Reshaping a minibinder for FliW

The target is the flagellar assembly factor FliW from a candidate division Zixibacteria bacterium, and the binder has 64 residues.

Target sequence: MKIATFRFGELEIPEENVIEFPKGLIGFEQFKQFVLLERRDSEPFRWLQSLEDPDLAFVVVNPVIFFKYYKIEVHYKELEDIQVSTLDRTQIFTVITIPDDISRMSANLLGPLVINLDNNCGKQIVLSNSTYTTRHYLLDELNKGARELAGKHSLAVQI

Starting binder: PPRILTMEELQELLENSDDPEAFRELMRHLLRSMRSLARIARDGPPDGEVVVADIENFIPFPRQ

Folding the sequences together gives this model.
């Protein structure tokens, strides 16, 4: 199928790659159909592109790439509407906010996206009883990793 | 020219991130990608291919 995108122009996408969000994302509930796009110069980030609004795309990443101890505890009822019975057959993404200052680039760890790999249906959930917030700075997390390794005689990485 | 990692190479670096040299390479790659995203947001994408990503082809660390 052909879709229009503001950022990447007209694209041809396979129908089997369409991801349905029956309730959309928070603040964007009317947009229900998306596709994941990638570029080599921004691996491992992805663009969750709306099929319904060419101007709407979210930058997303698997949170464990930056936050290696990130865990989702969710009641199965919250995933019932996308037919998830076990987390083994899901993909997790978090939405990235990209400001002008790269040190302020952040991930929403409180509101991850869960996608059922068996039917390509997803939803955004809000974690309850969690210390996660909507703003976790990617650079701060990388610097924590560098500091942990500095105890093993590695120098801290600076920007 | 700067090296662009594949997802398989990235996953290998993540699995070995306790090694200082692997962590530095991972960090360098992630910082480059973050700068690329900021540039795309400000100026639009440079020339280059965009392709449909396979959801399953994105394999993270094993979770505990």
């Amino acid at each position: 199928m052909k879709i229009a995108t503001f950022r990447f122009g007209e694209l041809e996408i396979p129908e089997e790659n369409v991801i349905e969000f029956p309730k959309g994302l928070i603040g964007f509930e009317q947009f229900k159909q998306f596709v994941l796009l990638e570029r080599r110069d921004s691996e491992p980030f992805r663009w969750l592109q709306s099929l319904e609004d060419p101007d709407l795309a979210f930058v997303v990443v698997n949170p464990v790439i930056f936050f290696k101890y990130y865990k989702i505890e969710v009641h199965y009822k919250e995933l019932e509407d996308i037919q998830v019975s076990t987390l083994d057959r899901t993909q997790i993404f978090t939405v990235i906010t990209i400001p002008d200052d790269i040190s302020r680039m952040s991930a929403n760890l409180l509101g991850p996206l869960v996608i059922n790999l068996d039917n390509n249906c997803g939803k955004q959930i809000v974690l309850s009883n969690s210390t996660y917030t909507t703003r976790h700075y990617l650079l701060d997390e990388l610097n924590k990793g560098a500091r942990e390794l500095a105890g093993k005689h590695s120098l801290a990485v600076q920007i | 020219p700067p090296r662009i990692l594949t997802m398989e190479e990235l996953q290998e670096l993540l699995e070995n991130s306790d090694d200082p040299e692997a962590f530095r390479e991972l960090m360098r790659h992630l910082l480059r990608s973050m700068r690329s995203l900021a540039r795309i947001a400000r100026d639009g994408p440079p020339d280059g291919e965009v392709v449909v990503a396979d959801i399953e082809n994105f394999i993270p660390f094993p979770r505990q």

The binder's second helix lays L30, M34 and L37 against a largely hydrophobic surface that includes target F45, W47, F66 and L142. A long tail follows, pairing its backbone with target L36 and E38. Nothing here is measured: all structures and binding outcomes come from a model.

Each variant is compared with the template, the best design so far. Mutations made together share the outcome, so explanations are inferences. Residues belong to the binder unless marked as the target's.

Do L5H, F23L and L30F make the binder bind better? Prediction: no, it binds worse. In the second helix, F30 keeps leucine's partners, but L23 loses target G145, and nearby L31 and M34 shed contacts. The ring at 30 may crowd its neighbours. Position 5 only grazes the target either way.

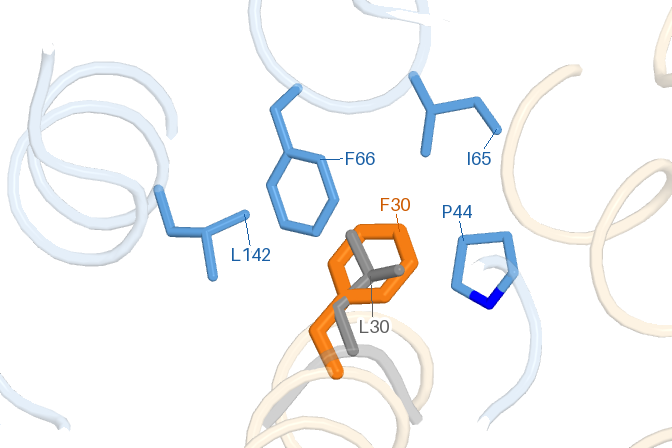
L30F beside target P44, I65, F66 and L142, with the old side chain gray, the new one orange and the target blue. Dashes in these pictures mark polar contacts in a single prediction; only those that persist from model to model count as bonds in the text.

Briefly, what do S36R, V51R and F58K do to binding? Prediction: little or nothing. R36 adds packing against target D41, and R51 forms a salt bridge with target E38. In the tail, K58 trades phenylalanine's broad packing for a hydrogen bond to the backbone of target T90. Gains and losses may cancel, and the template stays.

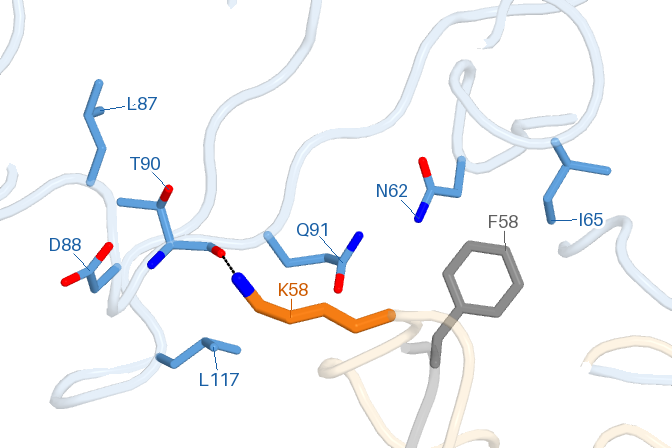
F58K with target N62, I65, T90 and Q91.

How do I55L and P60K affect the favourability of binding? Prediction: it is essentially unaffected. L55 keeps target L117 and reaches target I19 and I115, remaining a hydrophobic anchor for the tail. Position 60 is peripheral with either side chain. Neither mutation is kept.

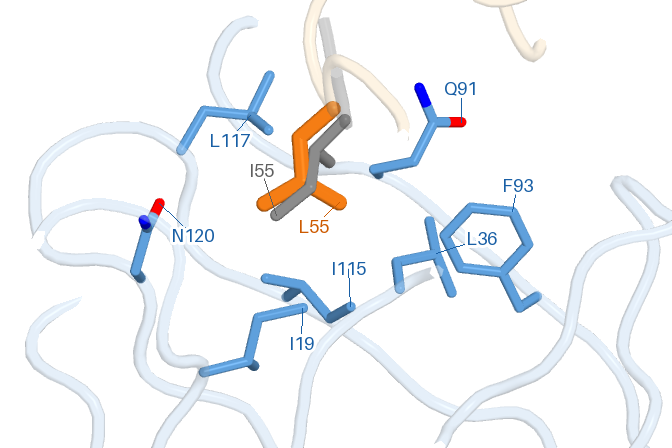
I55L among target I19, Q91, I115 and L117.

Do M34V and P60E strengthen the binder's hold? Prediction: no, it weakens. V34 keeps most of methionine's partners but swaps target L138 for L139, while E60 makes no lasting contact. A short, branched valine may fill this hydrophobic site less well and is less suited to a helix.

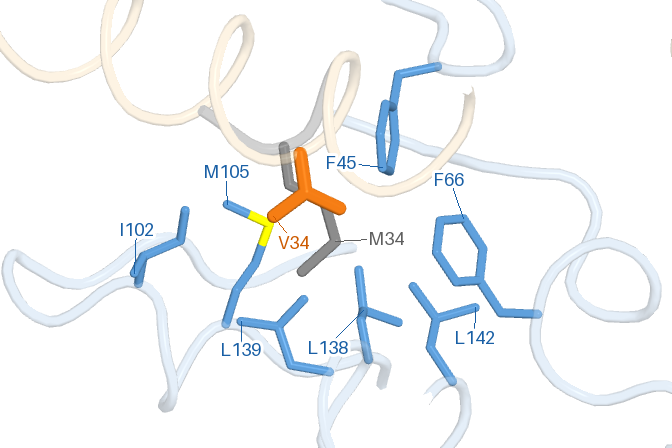
M34V with target F45, F66, M105, L138 and L139.

What is the expected outcome of I4P, L31I and F58K? Prediction: probably improved binding. P4 loosens its contact with target R40, I31 shifts from target L142 to L139, and K58 again exchanges packing for a bond to target T90. The contacts offer no clear reason for the gain, and F58K has already appeared in a neutral variant. All three mutations enter the template.

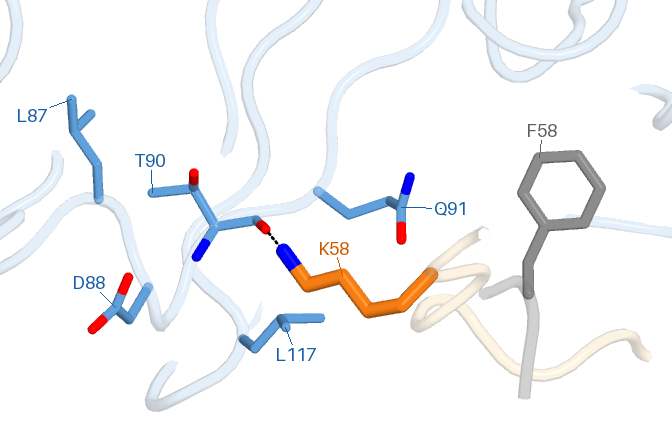
F58K near target T90 and Q91, with the old binder laid onto the new pose.

Do L10F, D54K and F61Y give better binding? Prediction: no, binding drops. In the first helix, F10 gains target I65 but leaves target E43, as does M7, suggesting that the ring displaces this helix. K54 finds no steady partner. Y61 moves from target K68 to V64 and I92, hydrogen-bonding to the latter's backbone, apparently without making up the loss.

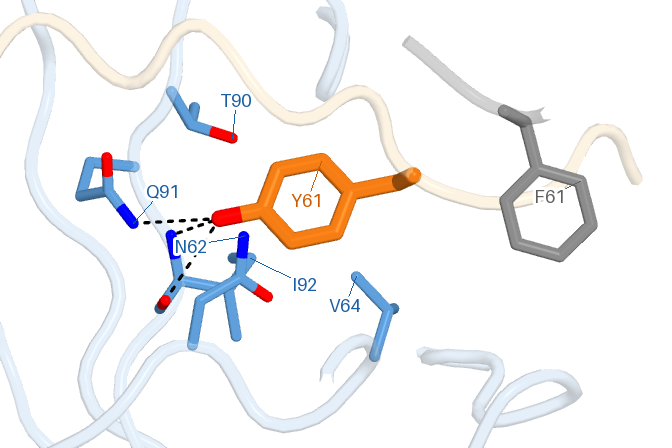
F61Y near target V64 and I92, with the old binder laid onto the new pose.

In short, how does binding respond to F23I, P45Y and E56W? Prediction: it is severely impaired. I23 loses target G145 and A146, which the flat ring covered. Just past the second helix, Y45 replaces proline's packing on target R7 and F8 with a backbone bond to target R7, and P46 loses its bond to target R39. W56 gains no new partner. Two separate patches seem to loosen at once.

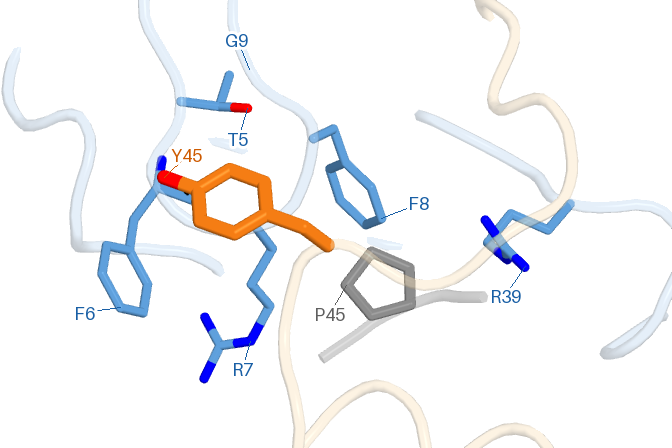
P45Y with target R7, F8 and R39.

What happens to the favourability of binding with L5Y, S33I and F61L? Prediction: it goes down. I33 loses serine's hydrogen bond to the backbone of target E43, and M34 and L37 lose packing, so its bulk may unseat the helix. L61 lets go of target K68, while Y5 remains marginal.

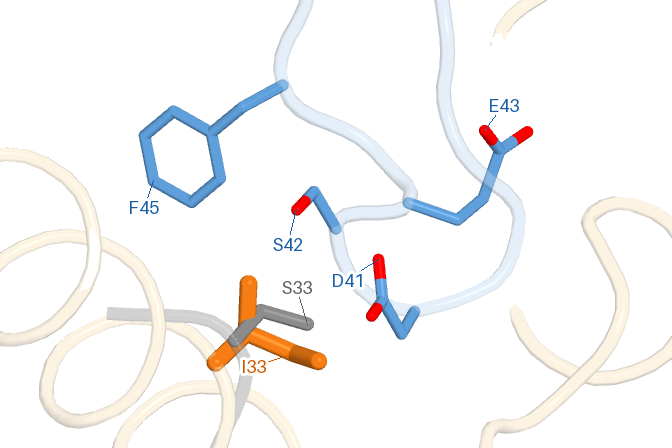
S33I against target S42, E43 and F45.

Do P20N, P45E and I55L tighten the binder's grip? Prediction: no, it gets weaker. N20 keeps target H153, and L55 stays in its hydrophobic site. E45 forms a salt bridge with target R39 but sits near the like charge of target D41. Proline's packing and the P46 bond vanish again, making position 45 a likelier cause than I55L, seen earlier in a neutral variant.

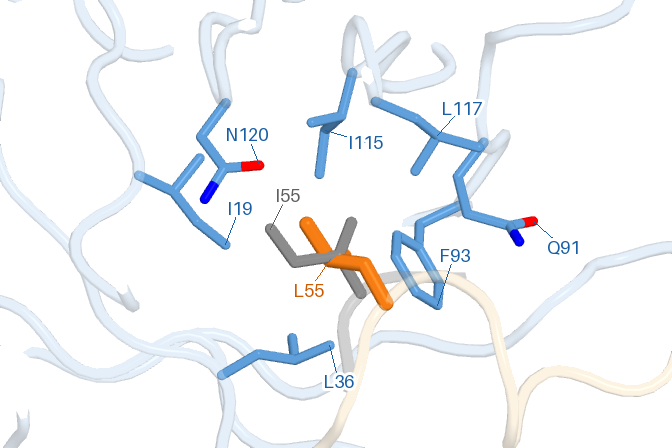
I55L with target I19, L36, F93, I115 and L117.

What should be expected from S33R and I59L? Prediction: probably diminished binding. R33 retains the bond to target E43 and adds packing on target D41 and E43, while L59 in the tail loses target V64. The contacts do not settle the cause, though arginine may be too large for serine's place.

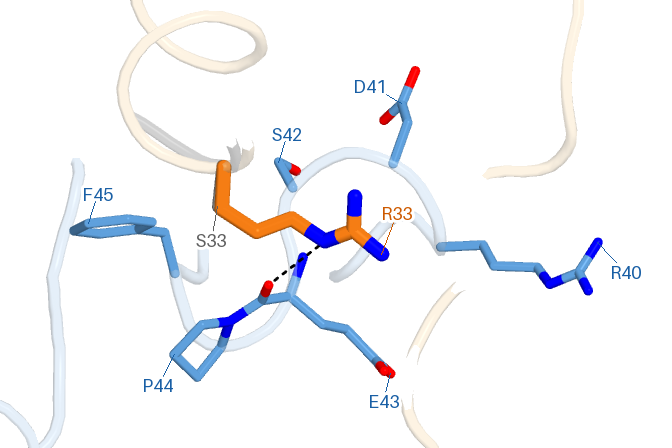
S33R with target D41, S42, E43 and F45.

Does the binder do better with G48Q, I55S and E56I? Prediction: no, it binds less well. Q48 adds contact with target D41, and I56 simply keeps target L117. S55 gives up all of isoleucine's packing, including target I19, L36 and I115. A small polar side chain probably leaves that hydrophobic site unfilled.

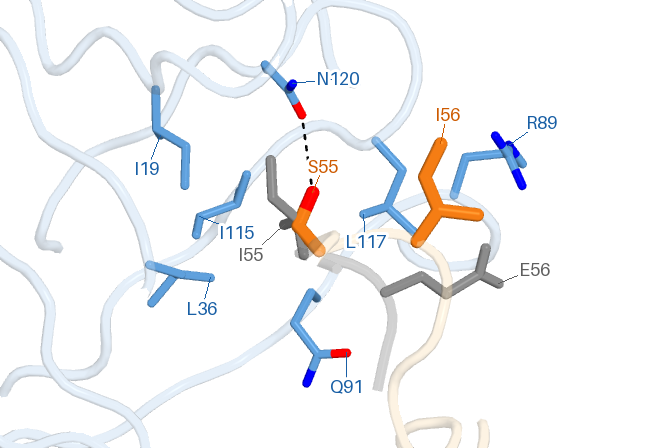
I55S and E56I near target I19, L36, I115 and L117.

Briefly, what is the effect of I31F and P45I? Prediction: binding is impaired. F31 keeps target L139 and adds target I102, but I45 leaves target F8 and only brushes target R7. P46 once more loses its bond to target R39, suggesting that proline's rigid ring shapes this loop.

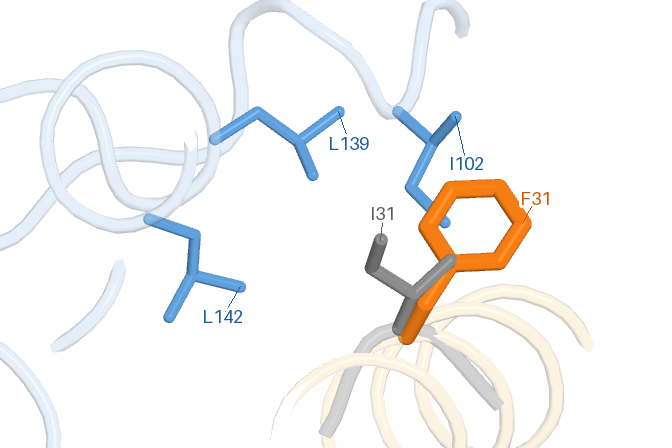
I31F with target I102, L139 and L142.

How does the favourability of binding change with L30A and S33T? Prediction: it falls sharply. A30 no longer reaches target P44 and I65, T33 loses the bond to target E43 despite its hydroxyl, and M34 loses target F45 and F66. Together the mutations appear to disrupt the centre of the interface.

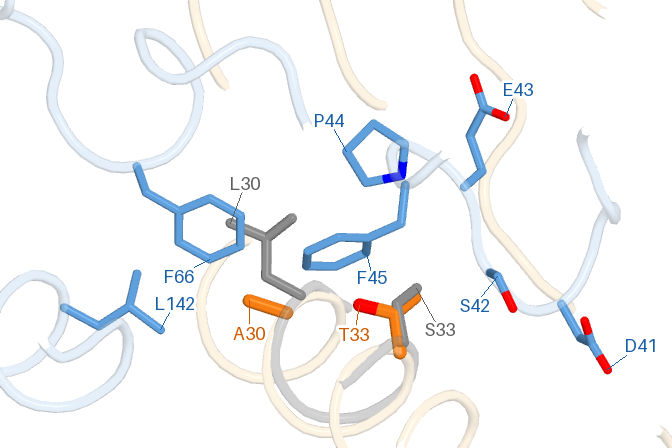
S33T and L30A with target E43, P44, F45, F66 and L142.

Do L10I and N57Q strengthen the hold on the target? Prediction: yes, they do. I10 keeps target E43 and P44. In the tail, Q57 bonds to target N62 through its side chain, where asparagine used its backbone, and adds packing on target Q91. The longer amide may fit better, and R63 also gains a salt bridge with target D88. Both mutations join the template.

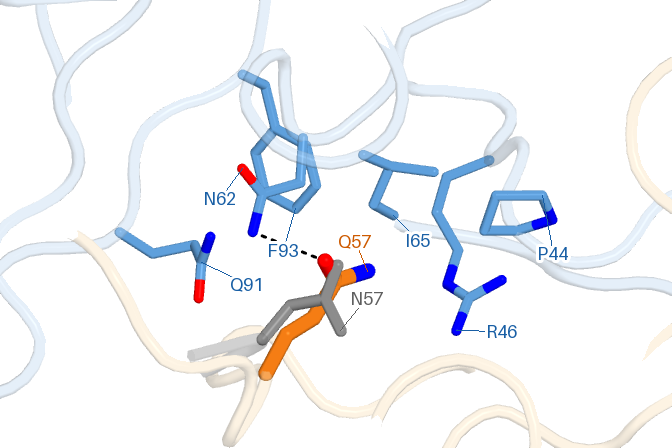
N57Q with target N62, Q91 and F93.

What outcome is likely for L37M and A53I? Prediction: probably weaker binding. M37 loses target M105 from leucine's hydrophobic site. I53 preserves the backbone pairing with target L36 and adds a bond to target N17, but V51 and V52 each lose packing. Extra bulk may disturb this stretch of the tail.

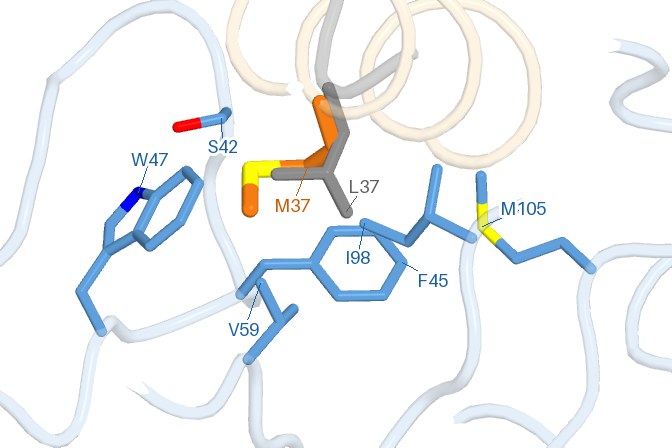
L37M among target F45, W47, V59, I98 and M105.

Do P4E and V50N improve binding? Prediction: no, they worsen it. Near the binder's start, E4 touches target D41 but loses the backbone bond to target R40. In the tail, N50 hydrogen-bonds to target R39 while abandoning target L11 and L37, probably a poor exchange in a hydrophobic spot.

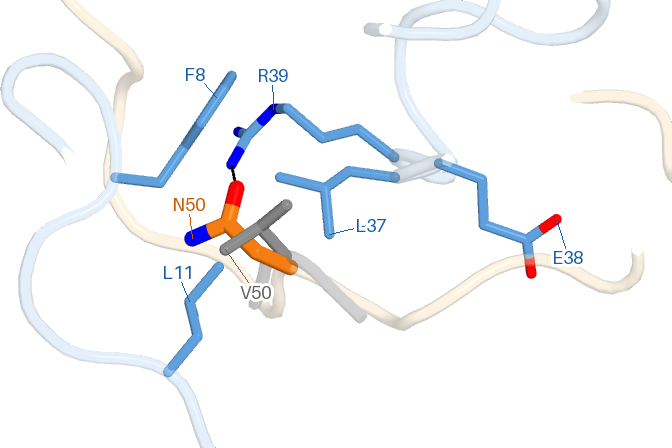
V50N with target F8, L11, L37 and R39.

In brief, what do A41L and R63K do? Prediction: binding stays about the same. At the end of the second helix, L41 packs against target W47 and I98, which alanine scarcely reached. K63 trades the salt bridge with target D88 for packing there and on target L87. The effects may offset each other, and the template stands.

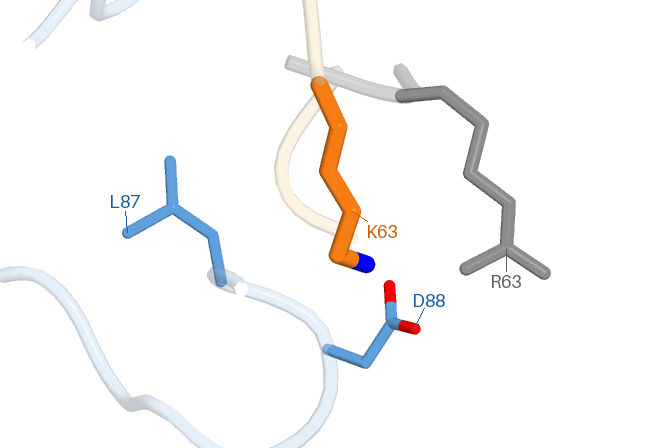
R63K beside target L87 and D88.

How is the favourability of binding affected by F23L and L30K? Prediction: it declines. L23 retains only target L149. K30 bonds to the backbone of target I65 but loses target P44 and brings a charge into hydrophobic surroundings, which is probably costly.

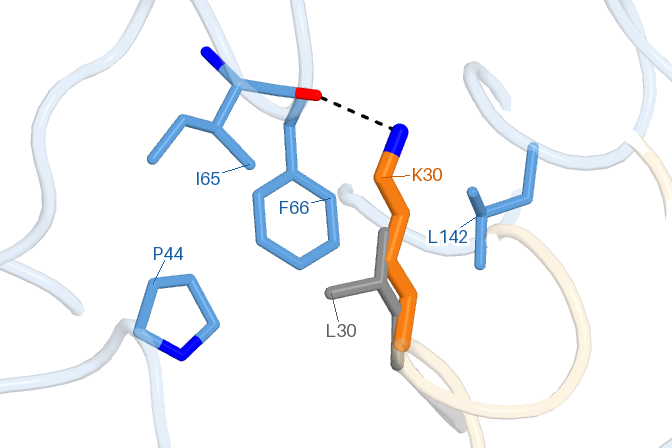
L30K with target P44, I65, F66 and L142.

The best design carries I4P, L10I, L31I, N57Q and F58K. It is predicted to bind far better than the start, with a confidently modelled interface.

Final binder: PPRPLTMEEIQELLENSDDPEAFRELMRHLIRSMRSLARIARDGPPDGEVVVADIEQKIPFPRQ

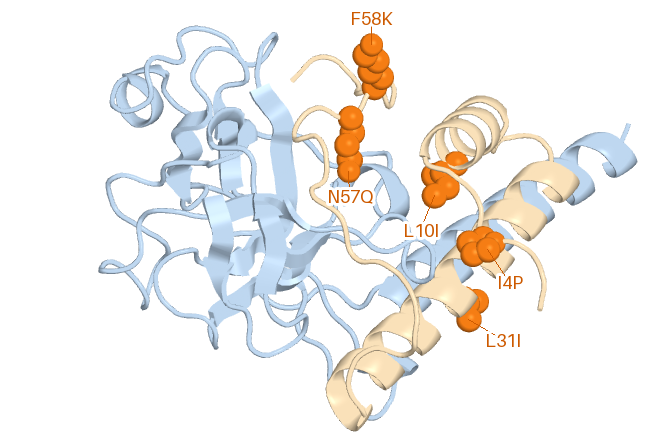
The final complex, with the target pale blue, the binder pale orange and side chains that differ from the start as orange spheres.

For this target, the predictions favour a closely fitted hydrophobic helix face: an aromatic ring at 23 over target G145 and A146, leucine at 30 and 37, and methionine at 34. Serine suits 33, where it bonds to the backbone of target E43. Along the tail, they favour proline at 45, valine at 50, a small residue at 53, an aliphatic anchor at 55 and glutamine at 57, while 58 need not be aromatic.

They disfavour shrinking these hydrophobic anchors, putting polar or charged groups at 30, 50 or 55, enlarging 33 and replacing P45. An added salt bridge or hydrogen bond does not reliably repay lost packing. Since every variant combines mutations, these preferences are best supported where they recur, at 23, 30, 33 and 45.